The target is a dUTP diphosphatase from the Patescibacteria group, an enzyme that hydrolyses dUTP and so helps keep uracil out of DNA. The site considered here is a patch of strands and neighbouring loops, and the binder is a nanobody of 114 residues.

Target sequence: MHVDIRRIDTELSLPEYKTEGAVAMDCAARVDTVIPARGIAYVPLNIGVKPPKGYTVIMAARSSLHKKGLLLPNAIGIFDEDFSGDDDEYHAVVYNFTDAEVTVARGDRITQIIVLPFDRVTWNEVATHGVATRGGFGSTGV

Starting nanobody: QVQLVESGGGLVQVGGSLRLSCVVSGSNFGNSFVGWYRQAPGKRREMVADISNSGKPYYAGSVKGRFTISRDNAKKTSYLQMNNVKPEDTGVYYCRLIGPSTYWGQGTQVTVSS

Structure prediction before any mutation:
Amino acid sequence: MHVDIRRIDTELSLPEYKTEGAVAMDCAARVDTVIPARGIAYVPLNIGVKPPKGYTVIMAARSSLHKKGLLLPNAIGIFDEDFSGDDDEYHAVVYNFTDAEVTVARGDRITQIIVLPFDRVTWNEVATHGVATRGGFGSTGV
Amino acid sequence: QVQLVESGGGLVQVGGSLRLSCVVSGSNFGNSFVGWYRQAPGKRREMVADISNSGKPYYAGSVKGRFTISRDNAKKTSYLQMNNVKPEDTGVYYCRLIGPSTYWGQGTQVTVSS
Repeated sequence: MHVDIRRIDTELSLPEYKTEGAVAMDCAARVDTVIPARGIAYVPLNIGVKPPKGYTVIMAARSSLHKKGLLLPNAIGIFDEDFSGDDDEYHAVVYNFTDAEVTVARGDRITQIIVLPFDRVTWNEVATHGVATRGGFGSTGV
Repeated sequence: QVQLVESGGGLVQVGGSLRLSCVVSGSNFGNSFVGWYRQAPGKRREMVADISNSGKPYYAGSVKGRFTISRDNAKKTSYLQMNNVKPEDTGVYYCRLIGPSTYWGQGTQVTVSS
């Protein structure tokens, strides 16, 4: 499917699938960013994505991020369908779990994204999910 | 509460210089990126420059070599030095703080006259 994407810095490549079986695409840091020892920083990722209606973007760490002494303190990013304005650049929040300063260089691939469908829900509240033993909920015993 | 106040806008002759300031209050300025954006009449807002928490700048191609972004963490202030200005530099210039949340200033008008 086709998905609209905007770059801030057009000298950096668009995210791409690296293999035919890849399910996610790597995101690269736009600018050198210093992560203080035992601290956090926000790394700009150069892109804004406008998924089709009914789709979201999920961001996760690349499997190698821990080798830099970094992790995502929020675990994953879940991007709302409407986080796609011209001022909305994706950022990775990163935590440095080492005692030394870490620099993420421009072009370093630190996260990955996947575009996934989702359903919005409305709740139908029930007392149980149980079988007909309750008789009074969800039962049409007539 | 976070506030950003831009200043230093005004009229400037083609080829001239102008320095914009953005003073930030109510935040941990030193951990944030600071960006400068501009909006010309009838156009969408565009990034001009930003500067990382370590002072590493990035510039849009249209201003590279002419504009310099800087920051003073002690004063919680970012500066945008505009040199050799052109008519296309006319617009409202906004300061942006990027961190746990994104904050915008009110903007300051820059008008380049021939």

All structures and binding changes here are computed, not measured. Numbering runs sequentially along each chain rather than by an antibody scheme. Each variant is made from, and compared with, the best design so far, called the template.

We begin with tyrosine 58 to asparagine in CDR2 and glycine 99 to arginine in CDR3. The starting nanobody cannot be placed reliably on the target, so neither old residue has known partners. The prediction for this pair is impaired binding. The variant cannot be placed either, leaving no contacts to explain the result, and the starting design remains the template.

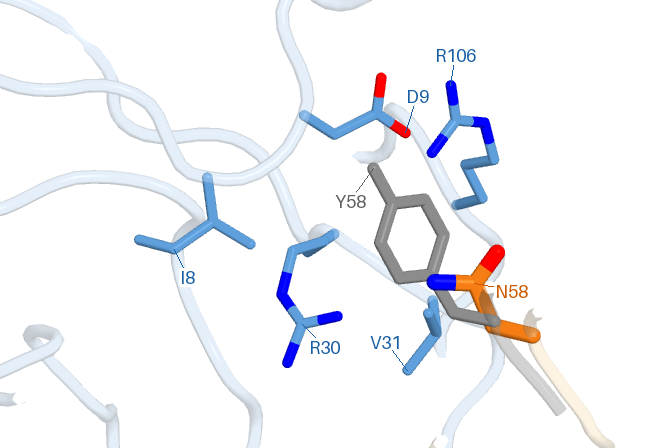
Tyrosine 58 to asparagine near target Ile8, Asp9 and Arg30, with the old side chain gray, the new one orange and target residues blue. In every panel, a dashed line is a polar contact in that particular model; some don't hold up in repeat predictions, and the text doesn't count them.

Again without contacts to guide us, take lysine 56 to serine in CDR2 and isoleucine 98 to tyrosine in CDR3. The computed effect on binding is favorable, and a defined complex emerges. Binder Ser56 rests against target Asp32, while binder Tyr98 grazes target His91. A short side chain at 56 may let CDR2 approach more closely, though the two mutations cannot be separated here. This variant becomes the template.

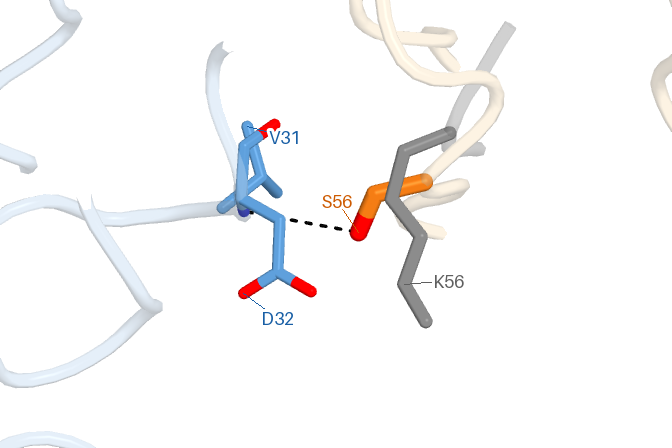
Lysine 56 to serine beside target Val31 and Asp32.

Next is arginine 96 to histidine in CDR3, where the arginine hydrogen bonds to the backbone of target Asp87. Bearing this mutation, the binder is predicted to bind far less strongly, and its placement becomes uncertain. Histidine is shorter and mostly neutral, so it probably neither reaches that backbone nor complements the acidic loop. Arg96 stays.

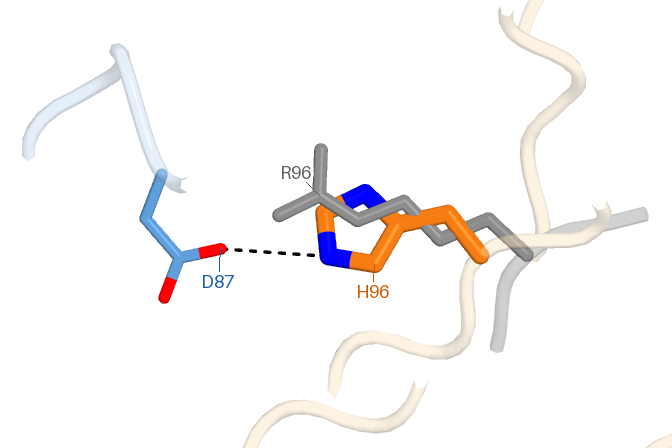
Arginine 96 to histidine beside target Asp87.

Now pair phenylalanine 33 to threonine in CDR1 with asparagine 53 to glutamine in CDR2. The phenylalanine lies against target Val31, Thr33 and Pro44; the asparagine touches target Val34 and hydrogen bonds to its backbone. Modelled with the target, this variant appears a much weaker binder, with no dependable orientation. Lost nonpolar surface at 33 or an amide pushed out of position at 53 could be responsible. Neither mutation is kept.

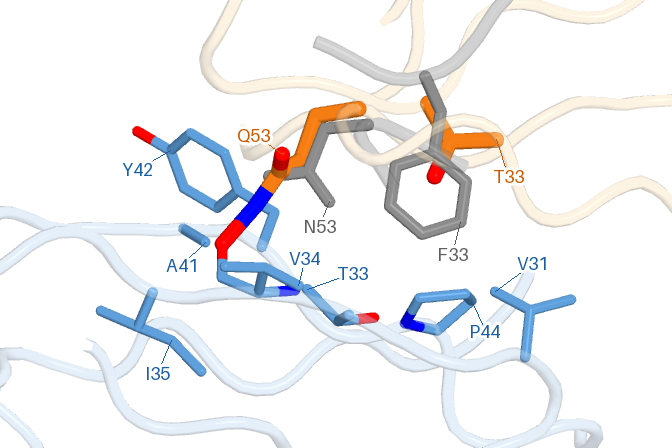
Phenylalanine 33 to threonine and asparagine 53 to glutamine among target Val31, Thr33, Val34 and Pro44.

Consider tyrosine 58 to histidine alone. In the template, the tyrosine covers target Ile8 and Asp9 and hydrogen bonds to the Ile8 backbone. With this mutation, affinity is expected to fall sharply, and no reliable complex forms. The smaller, more polar ring presumably cannot reproduce both the packing and the reach of tyrosine, which is retained.

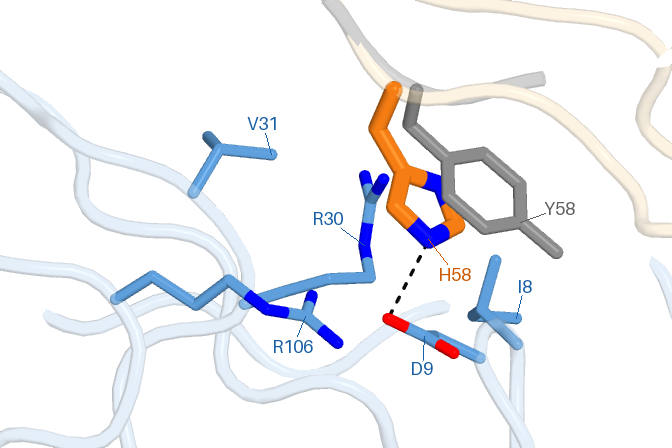
Tyrosine 58 to histidine near target Ile8, Asp9 and Arg30.

The next variant combines phenylalanine 33 to tyrosine, aspartate 50 to leucine and serine 54 to lysine. The phenylalanine sits on target Val31, Thr33 and Pro44. In CDR2, the aspartate forms a salt bridge with target Arg30, though close to the like charge of target Glu89, and the serine bonds to the backbone of target Asp32 and touches Val34. The model predicts severely impaired binding and finds no convincing placement. Leucine cannot keep the salt bridge, and lysine may crowd the target, but the blame cannot be apportioned. The template stands.

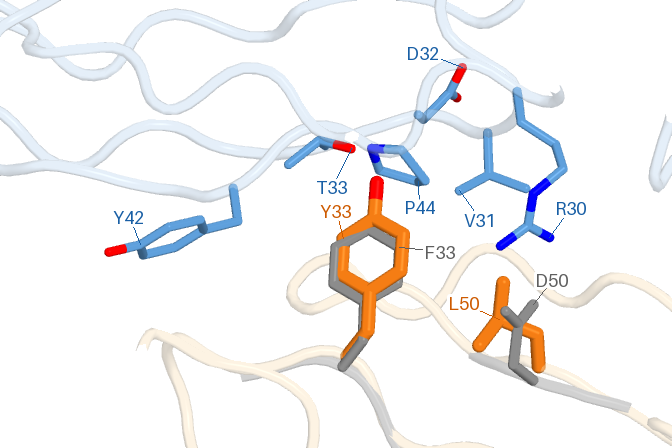
Phenylalanine 33 to tyrosine and aspartate 50 to leucine, laid onto the earlier design's pose, with target Arg30, Val31, Thr33 and Pro44.

Serine 54 to alanine removes just the hydroxyl from a residue that bonds to the backbone of target Asp32 and touches Val34. The predicted effect on binding is strongly favorable. Alanine packs against target Asp32 without the hydrogen bond. A buried hydroxyl must give up its water, and here the bond perhaps does not repay that cost, whereas a methyl group fits cheaply. Ala54 enters the template.

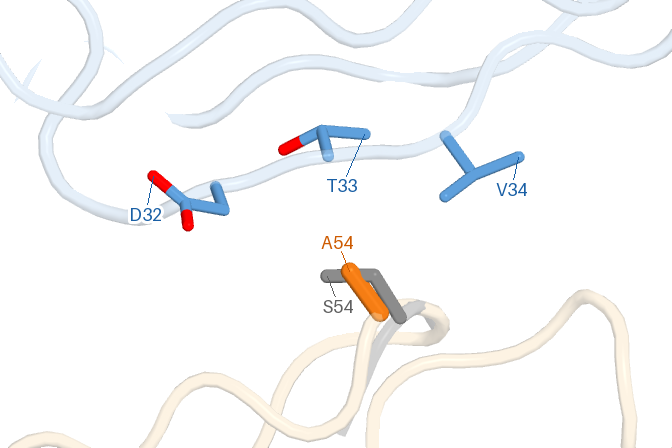
Serine 54 to alanine beside target Asp32, Thr33 and Val34.

Phenylalanine 33 to isoleucine replaces the ring on target Val31, Thr33 and Pro44 with a branched aliphatic group. So changed, the binder is predicted to bind more strongly. Isoleucine only brushes target Arg30, Val31, Pro44 and His91, and a salt bridge from binder Lys64 to target Glu11 is lost. However, binder Asn31 now settles on target Ala41 and Tyr42, making a backbone-to-backbone hydrogen bond with the latter. Less bulk plausibly lets CDR1 meet that strand, so a mutation may pay off through its neighbours. Ile33 is carried forward.

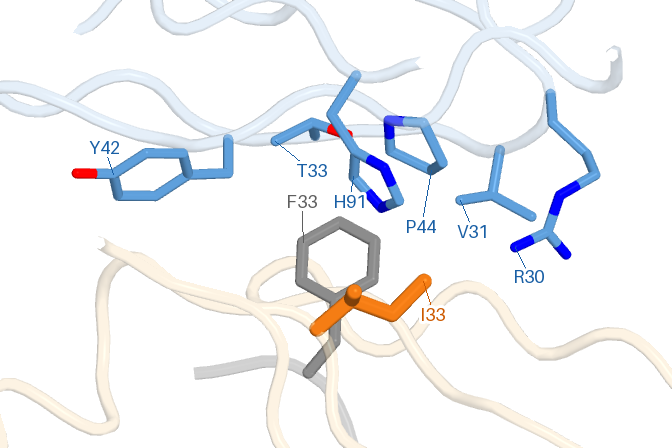
Phenylalanine 33 to isoleucine among target Arg30, Val31, Tyr42, Pro44 and His91.

Now take alanine 54 to aspartate, where the alanine nestles against target Asp32, Thr33 and Val34. The modelled variant seems a far weaker binder and has no trustworthy placement. A carboxylate here would probably be both partly buried and repelled by target Asp32. Alanine stays.

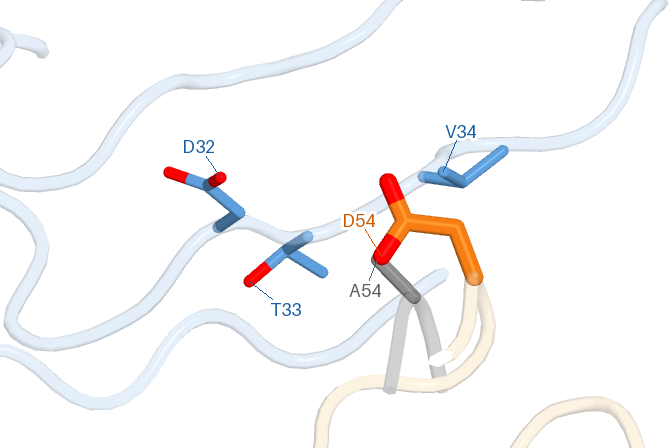
Alanine 54 to aspartate beside target Asp32, Thr33 and Val34.

Alanine 54 to asparagine, facing the same target stretch, comes with tyrosine 58 to phenylalanine, at the ring that covers target Ile8 and Asp9 and bonds to the Ile8 backbone. With both, affinity is expected to decrease. Phenylalanine keeps the packing but lacks the hydrogen bond, and asparagine retains contact only with target Val34. Either loss could matter, and the template is unchanged.

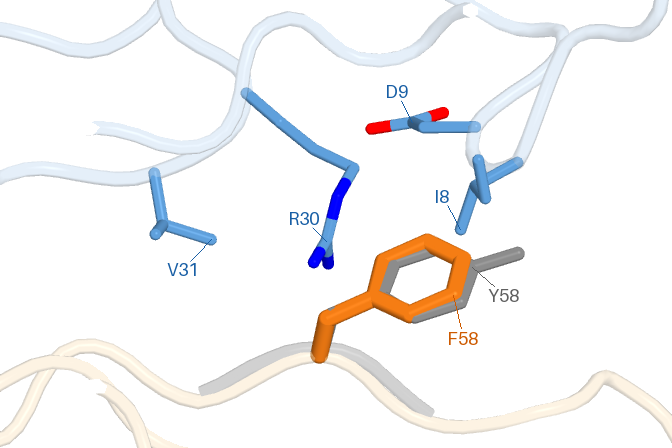
Tyrosine 58 to phenylalanine near target Ile8 and Asp9.

Asparagine 53 to glycine deletes the side chain of a residue that leans on target Val34 and bonds to its backbone. The calculation gives greatly impaired binding, with no well-defined complex. The asparagine likely anchors CDR2, and glycine may also loosen the loop. Asn53 is retained.

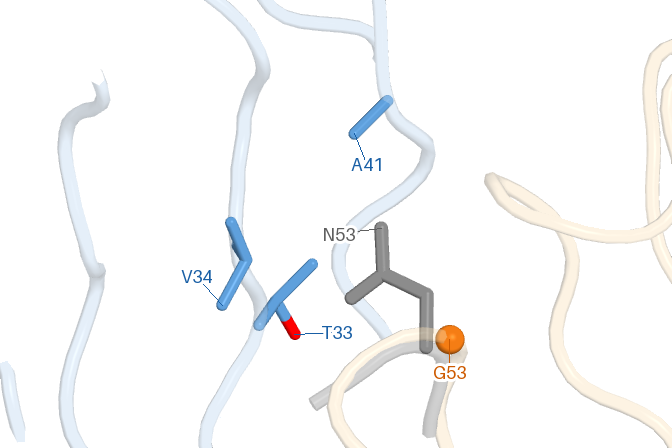
Asparagine 53 to glycine near target Thr33, Val34 and Ala41.

Next come serine 32 to alanine, serine 52 to tyrosine and tyrosine 58 to leucine. Binder Ser32 skims target Tyr42, binder Ser52 touches target Val31 and bonds to the Asp32 backbone, and binder Tyr58 holds target Ile8 and Asp9. The computed effect on binding is very unfavorable, and the nanobody's position becomes unclear. Tyrosine may be too large for position 52, and leucine has no hydroxyl to offer target Ile8, but neither cause is isolated. All three are discarded.

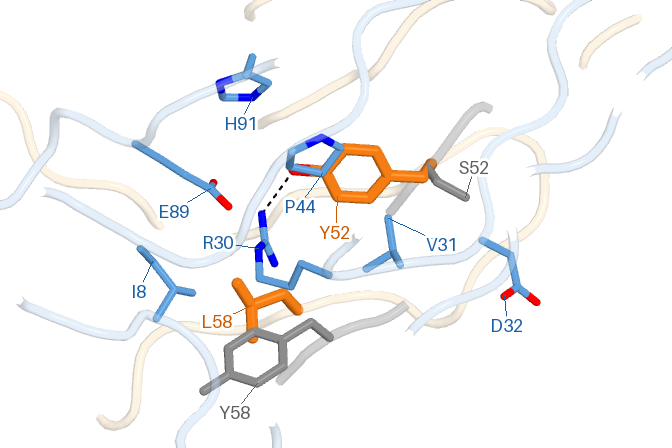
Serine 52 to tyrosine and tyrosine 58 to leucine among target Ile8, Arg30, Val31 and Asp32.

Serine 56 to aspartate alters a residue that touches target Asp32 and bonds to its backbone. Carrying it, the binder is predicted to bind less strongly. Aspartate preserves those interactions and also reaches target Val31, but it sets a negative charge beside target Asp32. Repulsion probably outweighs the added packing, so Ser56 stays.

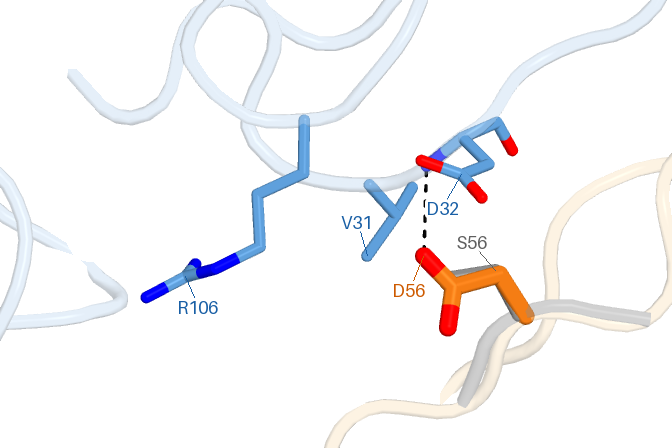
Serine 56 to aspartate near target Val31, Asp32 and Arg106.

Three CDR2 neighbours now change together: serine 52 to threonine, asparagine 53 to glutamine and alanine 54 to serine. The originals line target Val31 through Val34, bonding to the Asp32 and Val34 backbones. In the modelled complex, this variant looks a weaker binder. Threonine makes only glancing contact, glutamine shifts to target Ala41 and the Ile40 backbone, and serine takes over the bond to target Val34. Binder Ile33 and Tyr58 gain contact with target Tyr42 and Val31 respectively, but binder Asn31 loses its hold on the target strand. The rearranged contacts apparently fail to replace the old ones, and the template stands.

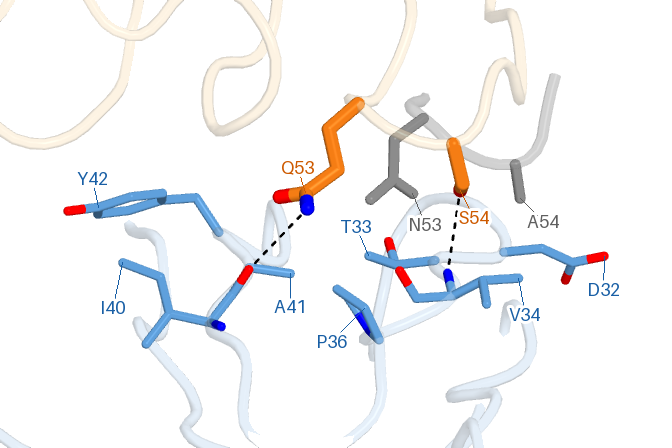
Asparagine 53 to glutamine and alanine 54 to serine near target Asp32, Val34, Ile40 and Ala41.

Asparagine 31 to methionine changes the CDR1 residue that lies on target Ala41 and Tyr42 and pairs with the Tyr42 backbone. Here affinity is expected to stay about the same. Methionine keeps these interactions and adds target Ile40. The important part is probably the backbone hydrogen bond, which either residue can supply. The template keeps Asn31.

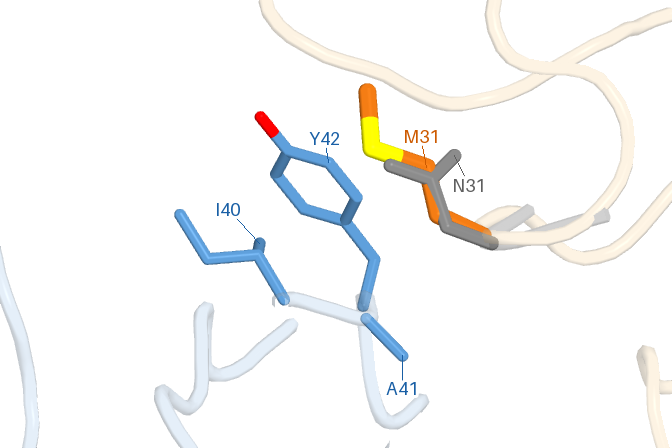
Asparagine 31 to methionine beside target Ile40, Ala41 and Tyr42.

Now combine serine 32 to glycine, glycine 99 to serine and proline 100 to glycine. All face target Tyr42, the proline packing against it and the others scarcely reaching it. The prediction is improved binding. Binder Gly32 has no persistent target contact, and Ser99 and Gly100 only graze target Tyr42, so the contacts do not explain the gain. Altered loop conformation is one possibility. All three mutations enter the template.

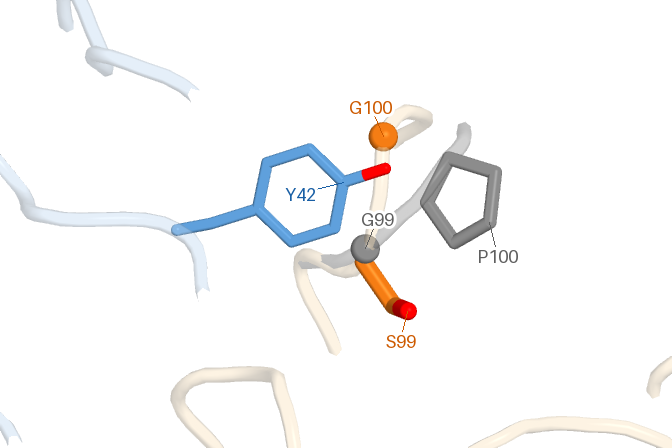
Glycine 99 to serine and proline 100 to glycine beside target Tyr42.

Consider serine 52 to threonine and alanine 54 to serine with tyrosine 98 to isoleucine. The old CDR2 residues lie along target Val31 through Val34, with Ser52 bonded to the target's Asp32 backbone, while the tyrosine rests on target Tyr42 and His91. The computed effect on binding is unfavorable. Isoleucine keeps the tyrosine's partners, but threonine loses the hydrogen bond and serine bonds to the backbone of target Val34. Binder Ile33 and Tyr58 gain packing, yet binder Asn53 no longer packs against target Val34, and binder Asn31 loses target Ala41 and its bond to Tyr42. Both variants carrying Thr52 and Ser54 lose that bond, suggesting that this pair shifts the nanobody. The variant is set aside.

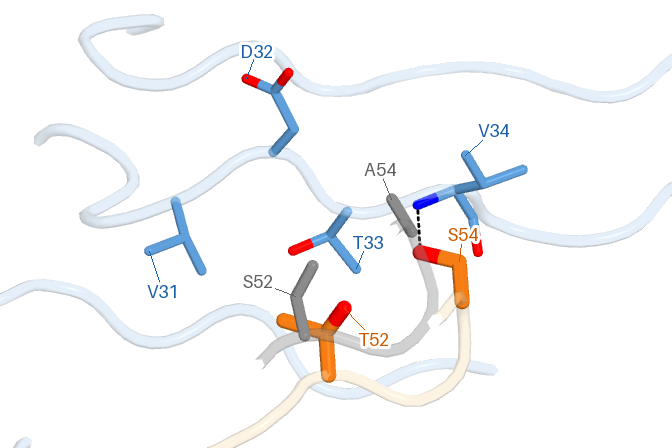
Serine 52 to threonine and alanine 54 to serine along target Val31, Asp32, Thr33 and Val34.

The best design overall therefore carries Gly32, Ile33, Ala54, Ser56, Tyr98, Ser99 and Gly100 as its new residues. It is predicted to bind far better than the start, through a confidently modelled interface.

Final sequence: QVQLVESGGGLVQVGGSLRLSCVVSGSNFGNGIVGWYRQAPGKRREMVADISNAGSPYYAGSVKGRFTISRDNAKKTSYLQMNNVKPEDTGVYYCRLYSGSTYWGQGTQVTVSS

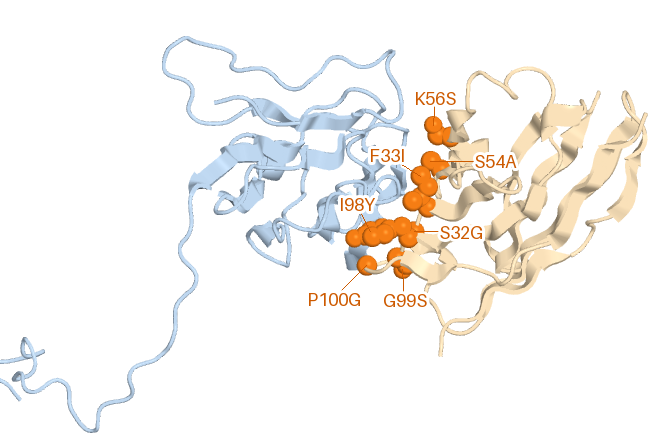
The whole final complex, with the target pale blue, the binder pale orange and the side chains that differ from the start as orange spheres.

What does this target want? The predictions favor a compact CDR2 fitted along target Val31 through Val34, with binder Ser52, Asn53 and Ser56 bonding to the target backbone and a small, nonpolar alanine at 54. They favor tyrosine at 58, offering both ring and hydroxyl to target Ile8. In CDR1, they prefer isoleucine to phenylalanine at 33, against target Pro44, while position 31 pairs with the backbone of target Tyr42 as either asparagine or methionine. Binder Tyr98 covers target Tyr42 and His91, though its contribution is never isolated.

Complementary charges complete the modelled interface. Binder Asp50 pairs with target Arg30, and the long side chain of binder Arg96 reaches target Asp87. The framework, untested by mutation, adds salt bridges from Arg44 and Arg45 to target Asp86 and Asp87, with binder Met47 against target Ile8 and binder Trp104 against target Asp87. The predictions disfavor negative charge at 54 or 56, shorter side chains at 53, 58 or 96, and combinations that enlarge the residues from 52 to 54 or pull CDR1 away from the target strand.